# Varying a minibinder against a winged helix regulator

The binder covered a patch on a bacterial winged helix family transcriptional regulator, where a strand and a loop lay beside the start of a helix. The patch offered a tyrosine, several nonpolar side chains and backbone groups available for hydrogen bonding.

Target sequence: MYLALKGNEKEEEEIIRIGDIEIIPSRYEVWAKGRQVVLTLKEYELLKFLATHPGRVFTREFLLSEIWGYDYYGGTRTVDVHVGRVRSKLDVENPVIRTVRGVGYMLEEV

Starting binder, 83 residues: PPSPSEILRAIYDALRRESEEAAEILKRTAERLRFDGSDESFVRVMMAFLDVLLDLAEKSDARAEIEERVQEILREWRRARRQ

Predicted starting complex, target first:
């Protein structure tokens, strides 16, 4: 994780770099190979969460609770739909959001 | 350049002329996320607004158009702020 310095008195801006993507949390921005990718808030939070725990598998139930909250009334299919949207919008080969059969999802560099 | 509060109000007013339902969704989203007038808060509200709209339009032919229109607003706003 890189911190960008913007001069003597400016705050450092966090940039999360993994594979061909960059995430800039202070601005809710995602960039893939220099192209800005505009996500919905839930798509963004899902991607950021996975990208800050690369190689770790999370169940659909855990992701639903973590991103949508304990009182969300939708089912775990919501997670599947959002993973699909994120994959499509990123449109990169690295990193990969993998479906781990019978368990859930993880993001890893390849 | 206009403040995030001014821009959000202008979007609300424009939506209200087209759909009171969409305008109410934006207002409730801003309240739920506790919009505070900052750039960060504006982006969060608009991104969350898009979540709600796309959920409501899941079965609609209009889904792609709605997403593109809101994404374009966000891209233009972000471009203006990076100057």
């Amino acid at each position: 994780m890189y911190l960008a310095l913007k001069g003597n008195e400016k705050e450092e801006e966090e940039i999360i770099r993994i594979g061909d993507i960059e995430i800039i949390p202070s601005r809710y921005e995602v960039w893939a190979k220099g192209r800005q990718v505009v996500l919905t808030l839930k798509e963004y939070e899902l991607l950021k969460f996975l990208a800050t725990h690369p190689g770790r598998v999370f169940t659909r139930e855990f992701l639903l609770s973590e991103i949508w909250g304990y009182d969300y009334y939708g089912g775990t299919r919501t997670v599947d739909v959002h993973v699909g949207r994120v994959r499509s919008k990123l449109d990169v080969e690295n990193p990969v959001i993998r479906t781990v059969r019978g368990v859930g999802y993880m993001l890893e560099e390849v | 350049p206009p403040s995030p509060s001014e821009i959000l109000r202008a979007i609300y007013d424009a939506l209200r002329r087209e759909s009171e339902e969409a305008a109410e969704i934006l207002k409730r989203t801003a309240e739920r996320l506790r919009f505070d007038g900052s750039d960060e808060s504006f982006v969060r509200v608009m991104m969350a607004f898009l979540d709600v709209l796309l959920d409501l339009a899941e079965k609609s032919d209009a889904r792609a158009e709605i997403e593109e229109r809101v994404q374009e607003i966000l891209r233009e706003w972000r471009r203006a702020r990076r100057q």

Every structure and effect on binding described here came from computation, not experiment.

The binder's third helix lay across target Y28, T40, L41, K42 and Y44, while its fourth reached target Y28, E29, V38 and K89. Below, target residues are always marked as such, and all others belong to the binder.

## Variant 1: E40V/E67P

E40 rested against target Y28, and E67 formed a salt bridge with target K89 while lying near the like-charged target E43. With both substitutions made, binding was predicted to be far poorer than for the starting design. No reliable binding arrangement emerged. Proline may have distorted the fourth helix, although its effect could not be separated from that of the valine.

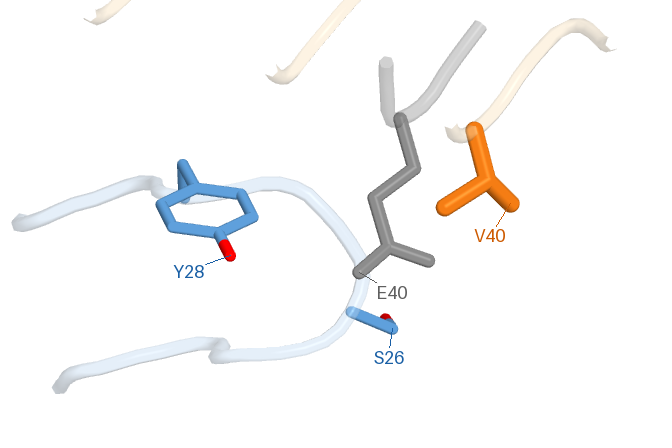
E40V overlaid on the earlier pose near target S26 and Y28, with the old side chain gray, the new one orange and target residues blue. Here and below, any dashes link polar atoms that lie close in one sampled model; the text counts only contacts that most of the models share.

## Variant 2: L50I/Q71L

L50 touched target T40, while Q71 lay against target V38 and hydrogen-bonded to its backbone. Predicted binding after L50I/Q71L was far worse than that of the starting design, and the binder could not be placed with confidence. Leucine's side chain cannot form that hydrogen bond, and isoleucine suits helices less well than leucine, so either change could have contributed.

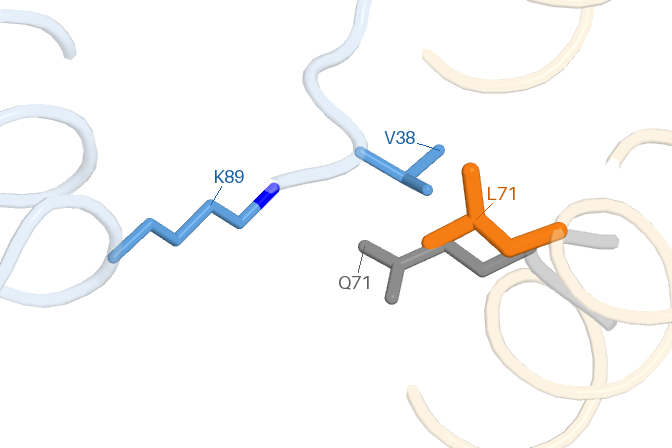
Q71L overlaid on the earlier pose, with target V38 and K89.

## Variant 3: E40R/L74Y/R75N/R82E

E40 contacted target Y28, L74 and R75 grazed target V38, and R82 paired with target E29. The binder with these substitutions was a far weaker predicted hit than the starting design. Its position became uncertain. Reversing the charge at position 82 may have turned a salt bridge into repulsion, though three other changes came with it.

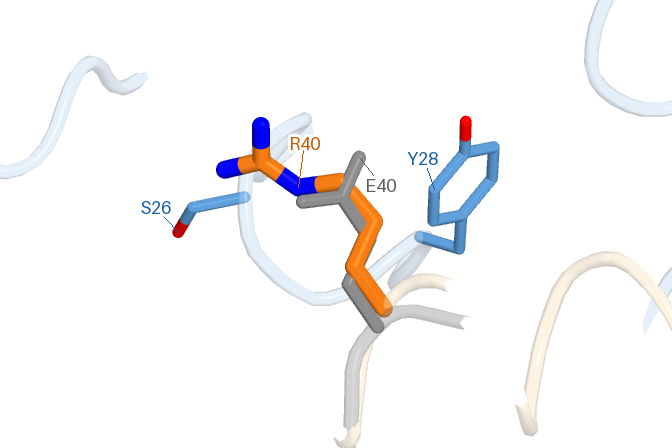
E40R overlaid on the earlier pose, with target S26 and Y28.

## Variant 4: Q71R

This substitution changed only the glutamine that hydrogen-bonded to the backbone of target V38. In terms of modelled binding, Q71R made the binder far inferior to the starting design. No dependable complex was found, perhaps because the longer, positively charged arginine fitted poorly against the target loop.

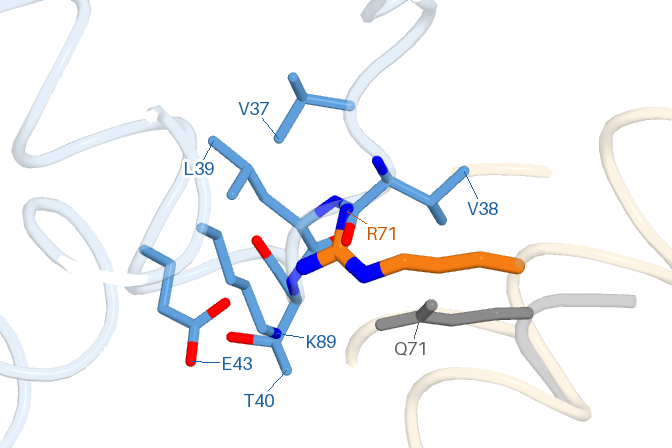
Q71R overlaid on the earlier pose, with target V37 through T40, E43 and K89.

## Variant 5: D51E

D51 hydrogen-bonded to target T40 and to the backbone of target L41 and K42, touching all three. With D51E made, binding was expected to be far poorer than for the starting design. The binder had no convincing placement. Aspartate is well suited to the free backbone NH groups at the start of a helix, and glutamate probably held the same charge too far out.

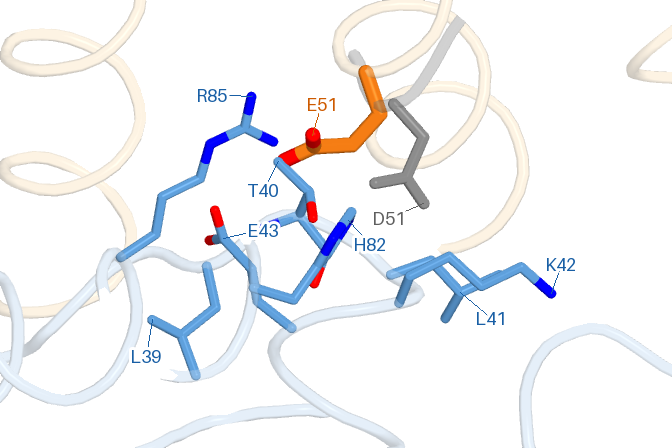
D51E overlaid on the earlier pose, with target L39 through E43, H82 and R85.

## Variant 6: A14S/W77F

Neither A14, in the first helix, nor W77, in the fourth, touched the target consistently. Computed binding after A14S/W77F was better than that of the starting design, and both substitutions were carried forward. The new residues made no lasting target contact either, so contacts did not explain the gain.

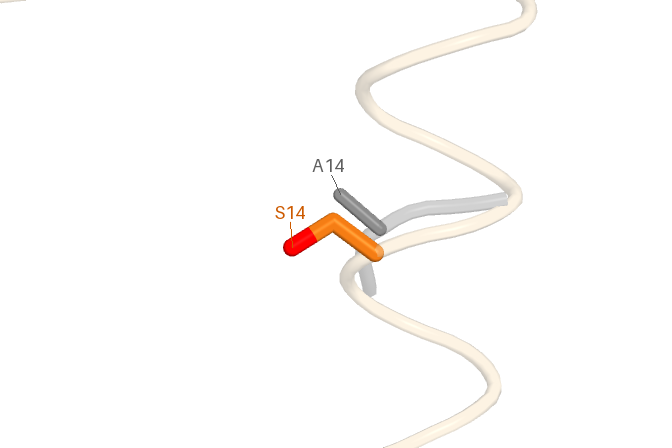
A14S, with no target residue close enough to draw.

## Variant 7: L33H

L33, in the second helix, only brushed target L41. The binder with L33H was a far stronger predicted hit than the best design so far, and the substitution was kept. Histidine touched target L41 just as lightly, and R44 lost its hydrogen bond to target Y28. These contacts did not account for so large a gain, which might have reflected a change in the binder's own packing.

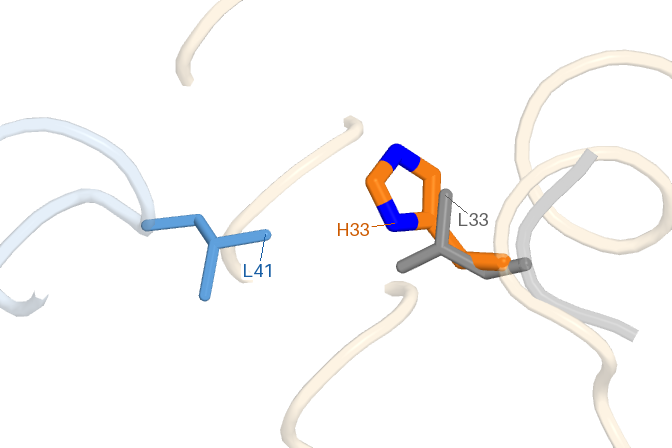
L33H beside target L41.

## Variant 8: V43I/R82N

V43 sat against target Y28, and R82 formed a salt bridge with target E29. For predicted binding, V43I/R82N left the binder inferior to the best design so far. I43 still met the tyrosine, but N82 had no regular partner, and L74 lost its packing against target V38. The missing salt bridge or a shift caused by the larger isoleucine could have been responsible.

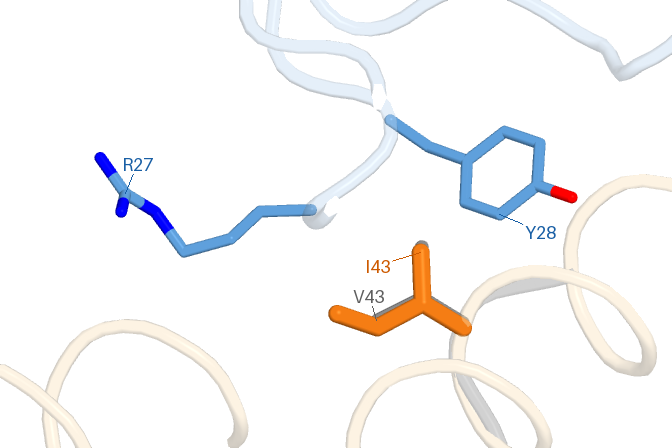
V43I beside target R27 and Y28.

## Variant 9: K27R/R44E/A48D/E67Y

K27 had no consistent target contact, R44 touched target Y28 and L41, A48 met target L41, and E67 paired with target K89. With all four replaced, binding was predicted to be far poorer than for the best design so far. No trustworthy pose remained. Placing two carboxylates beside the nonpolar target L41 was one plausible cause.

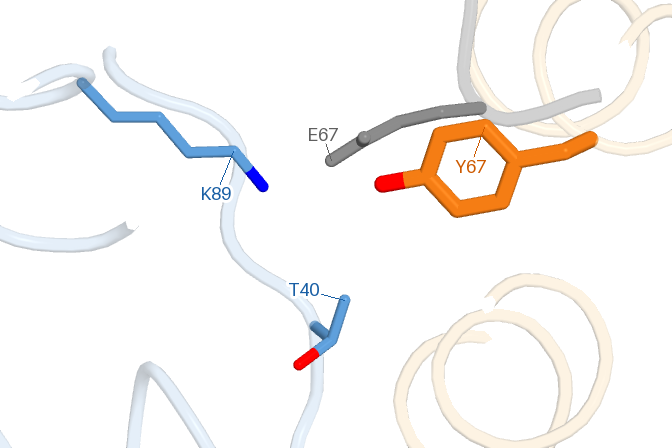
E67Y overlaid on the earlier pose, with target T40 and K89.

## Variant 10: P1M/A10S/S19D/I25A

P1 and S19 lay in loops, A10 in the first helix and I25 in the second, all without sustained target contact. Modelled binding after these substitutions was better than that of the best design so far, and all four were retained.

None of the new residues engaged the target steadily. D51 stopped packing against target L41, and two like-charge pairings disappeared: R63 with target R85, and E67 with target E43. Reduced repulsion may have helped indirectly, but no single substitution could be credited.

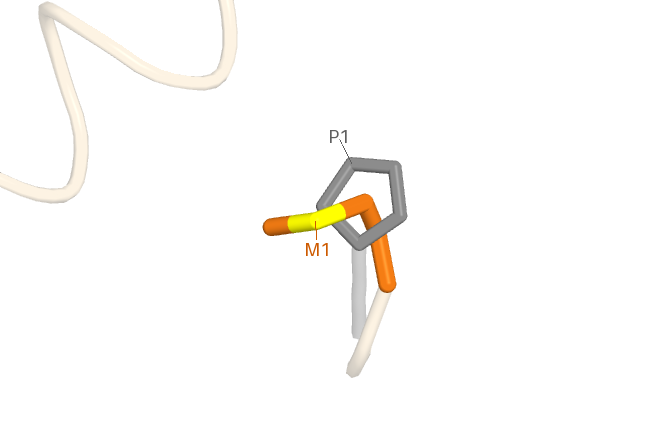
P1M, with no target residue close enough to draw.

## Variant 11: E40L/L50N/Q71F/R78Y

E40, L50 and Q71 touched target Y28, T40 and V38, respectively. R78 hydrogen-bonded to the backbone of target Y28 and lay against target E29 and Q36. The substituted binder was a far weaker predicted hit than the best design so far and could not be reliably positioned. Disturbing both interface helices at once may have removed too much support.

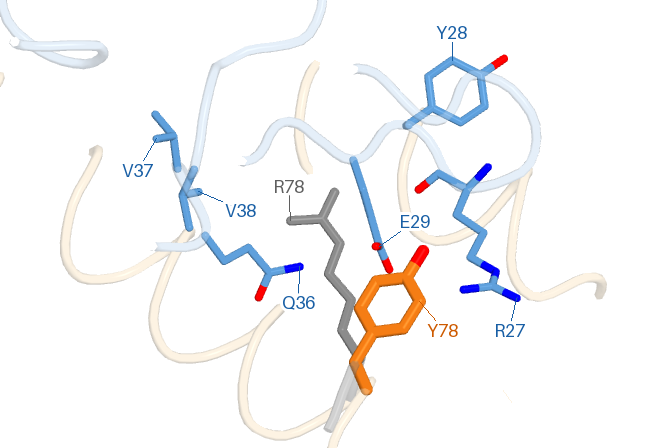
R78Y overlaid on the earlier pose, with target R27 through E29 and Q36 through V38.

## Variant 12: D51P/L54Y/R75E/R78M

D51 held the start of the target helix, L54 grazed target T40, E43 and R85, R75 touched target V38, and R78 bonded to the backbone of target Y28. In terms of computed binding, the variant was far inferior to the best design so far. No clear binding mode survived. Proline was a likely contributor, since it removed the aspartate's hydrogen-bonding group and tends to break helices.

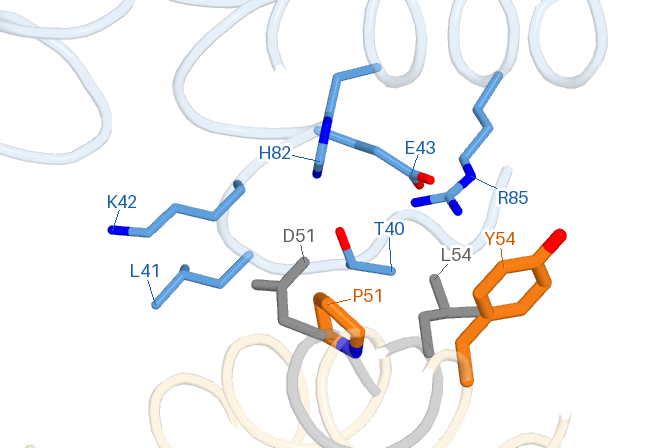
D51P/L54Y overlaid on the earlier pose, with target T40 through E43, H82 and R85.

## Variant 13: E40D/R44M/L50W/L74F

E40 met target Y28, R44 met target Y28 and L41, L50 touched target T40, and L74 skimmed target V38. With these substitutions made, binding was expected to be far poorer than for the best design so far.

W50 spread across target V38, L39, T40 and K89, F74 packed against target V38, and M44 kept the arginine's partners. However, D40 only brushed target S26 through Y28, and R75 and R78 lost their packing with target V38 and E29, respectively. The larger rings may have displaced the fourth helix, gaining contacts at their neighbors' expense.

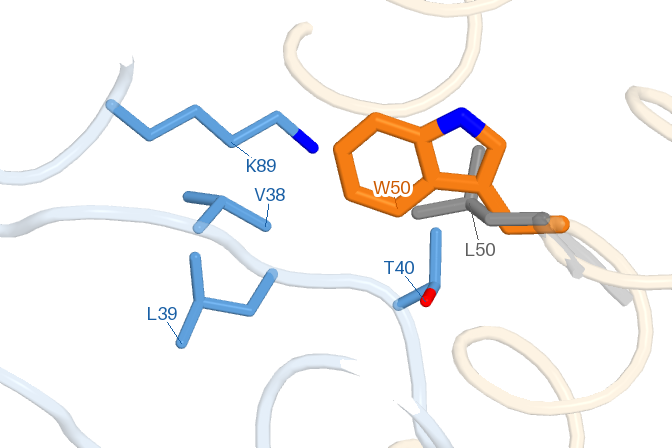
L50W beside target V38, L39, T40 and K89.

## Variant 14: E40D/D51N

E40 lay against target Y28, and D51 hydrogen-bonded to target T40, L41 and K42. Predicted binding after E40D/D51N was far worse than that of the best design so far, with no assured pose. Because a pose had survived E40D in variant 13, suspicion fell on D51N, which kept roughly the aspartate's shape but removed its charge.

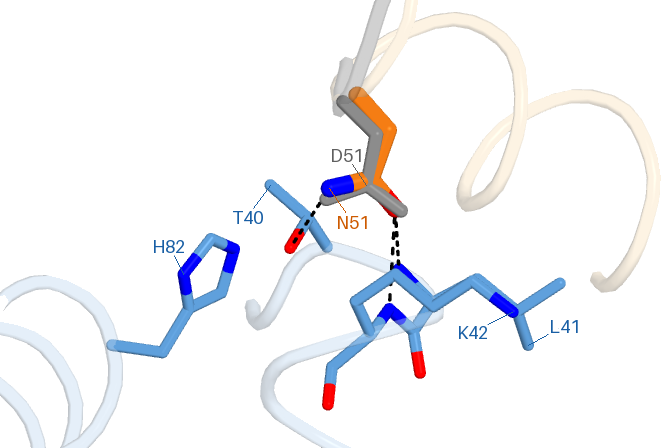
D51N with target T40, L41, K42 and H82.

## Variant 15: E40Q/M47G/A48R/L50F

M47 nestled among target Y28, T40, L41 and Y44, while E40, A48 and L50 touched target Y28, L41 and T40, respectively. The binder with all four replaced was a far weaker computed hit than the best design so far. Its placement was unresolved. Glycine probably emptied the center of the interface, and the larger residues at 48 and 50 may have added crowding.

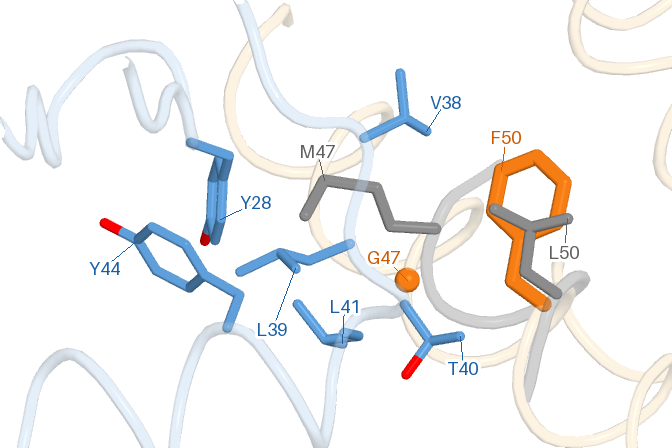
M47G/L50F overlaid on the earlier pose, with target Y28, V38 through L41, and Y44.

## Variant 16: R44N

R44 lay across target Y28 and L41. For predicted binding, R44N alone made the binder far inferior to the best design so far. No credible complex emerged. Asparagine was probably too short and polar to span both residues, as arginine had done and methionine had managed in variant 13.

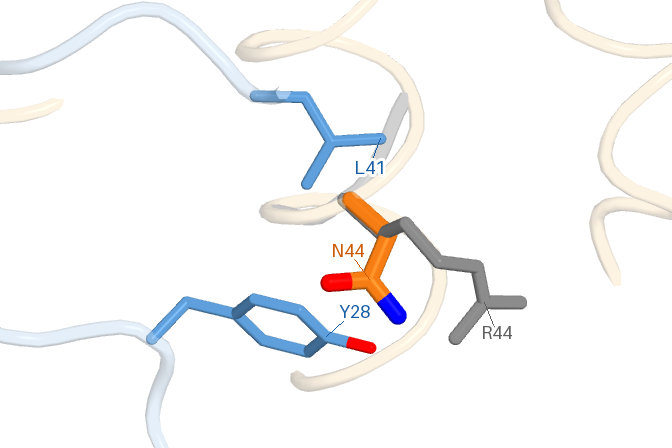
R44N overlaid on the earlier pose, with target Y28 and L41.

## Variant 17: A48V

The methyl group of A48 rested against target L41. With A48V made, binding was predicted to be poorer than for the best design so far. Valine kept that contact, L54 and L74 gained packing with target R85 and V38, respectively, and E67 formed a salt bridge with target R85. Yet R44 lost its packing with target Y28 and L41, suggesting that the extra bulk tilted the binder away from more valuable contacts.

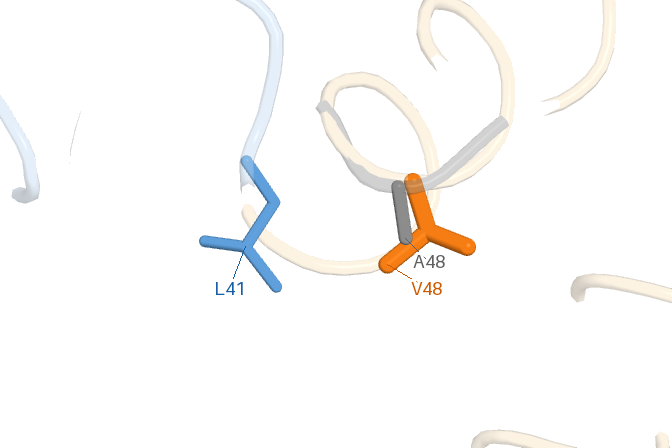
A48V beside target L41.

## Variant 18: E40Q/D51N/Q71M/R75T

E40 touched target Y28, D51 bonded to target T40 through K42, and Q71 and R75 both met target V38. Modelled binding after these substitutions was far worse than that of the best design so far, and the pose was indeterminate. This again fitted a need for aspartate at position 51, without isolating it.

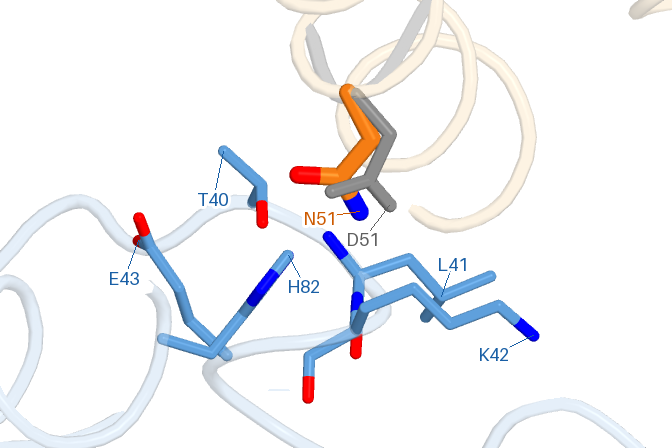
D51N overlaid on the earlier pose, with target T40 through E43 and H82.

## Variant 19: Q71L

Q71 now lay against target V38 without its original hydrogen bond. The binder with Q71L was a weaker predicted hit than the best design so far. Leucine kept the contact, and R82 gained a hydrogen bond to target Q36, so the contacts offered no clear reason. A neutral polar side chain may have better suited the exposed loop backbone.

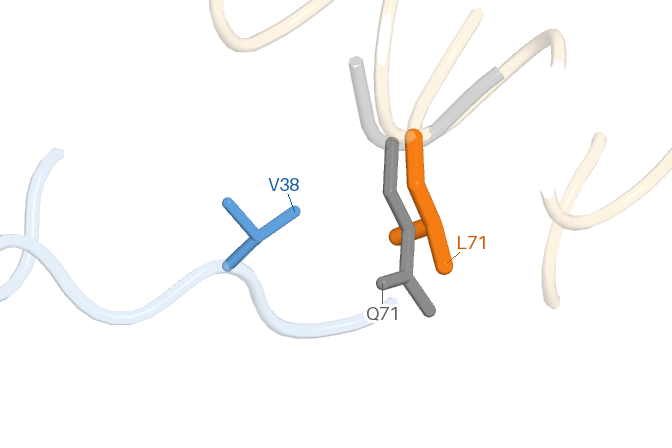
Q71L beside target V38.

## What this target wants from a binder

The best design overall was variant 10, which carried P1M/A10S/A14S/S19D/I25A/L33H/W77F. Its interface was confidently modelled, and its predicted binding was far better than at the start.

Final binder: MPSPSEILRSIYDSLRREDEEAAEALKRTAERHRFDGSDESFVRVMMAFLDVLLDLAEKSDARAEIEERVQEILREFRRARRQ

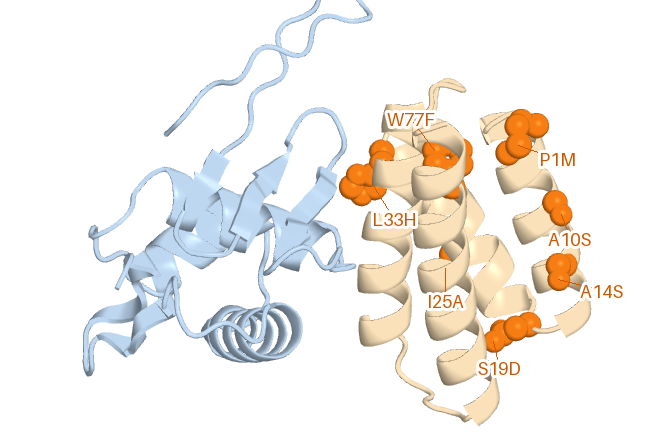
The final complex, with the target pale blue, the binder pale orange and side chains that differ from the start as orange spheres.

The predictions favored preserving the main contacts, with gains coming from positions that touched the target lightly at most. On the third helix, they favored a short, negatively charged aspartate at 51 against target T40 through K42, and a flexible, nonpolar methionine at 47 among target Y28, T40, L41 and Y44. Position 44 appeared to need a long side chain spanning target Y28 and L41, and position 48 a small one. E40, V43 and L50 completed this face, though they and M47 were never changed alone.

On the fourth helix, the predictions preferred glutamine at 71 to leucine or arginine beside target V38. The long side chains of R75 and R78 reached target V38 and the backbone of target Y28, respectively, although their roles were not isolated. Overall, the predictions argued against lengthening or neutralizing D51, shortening R44 and enlarging A48, and more tentatively against introducing proline, glycine or bulky rings along the contact face.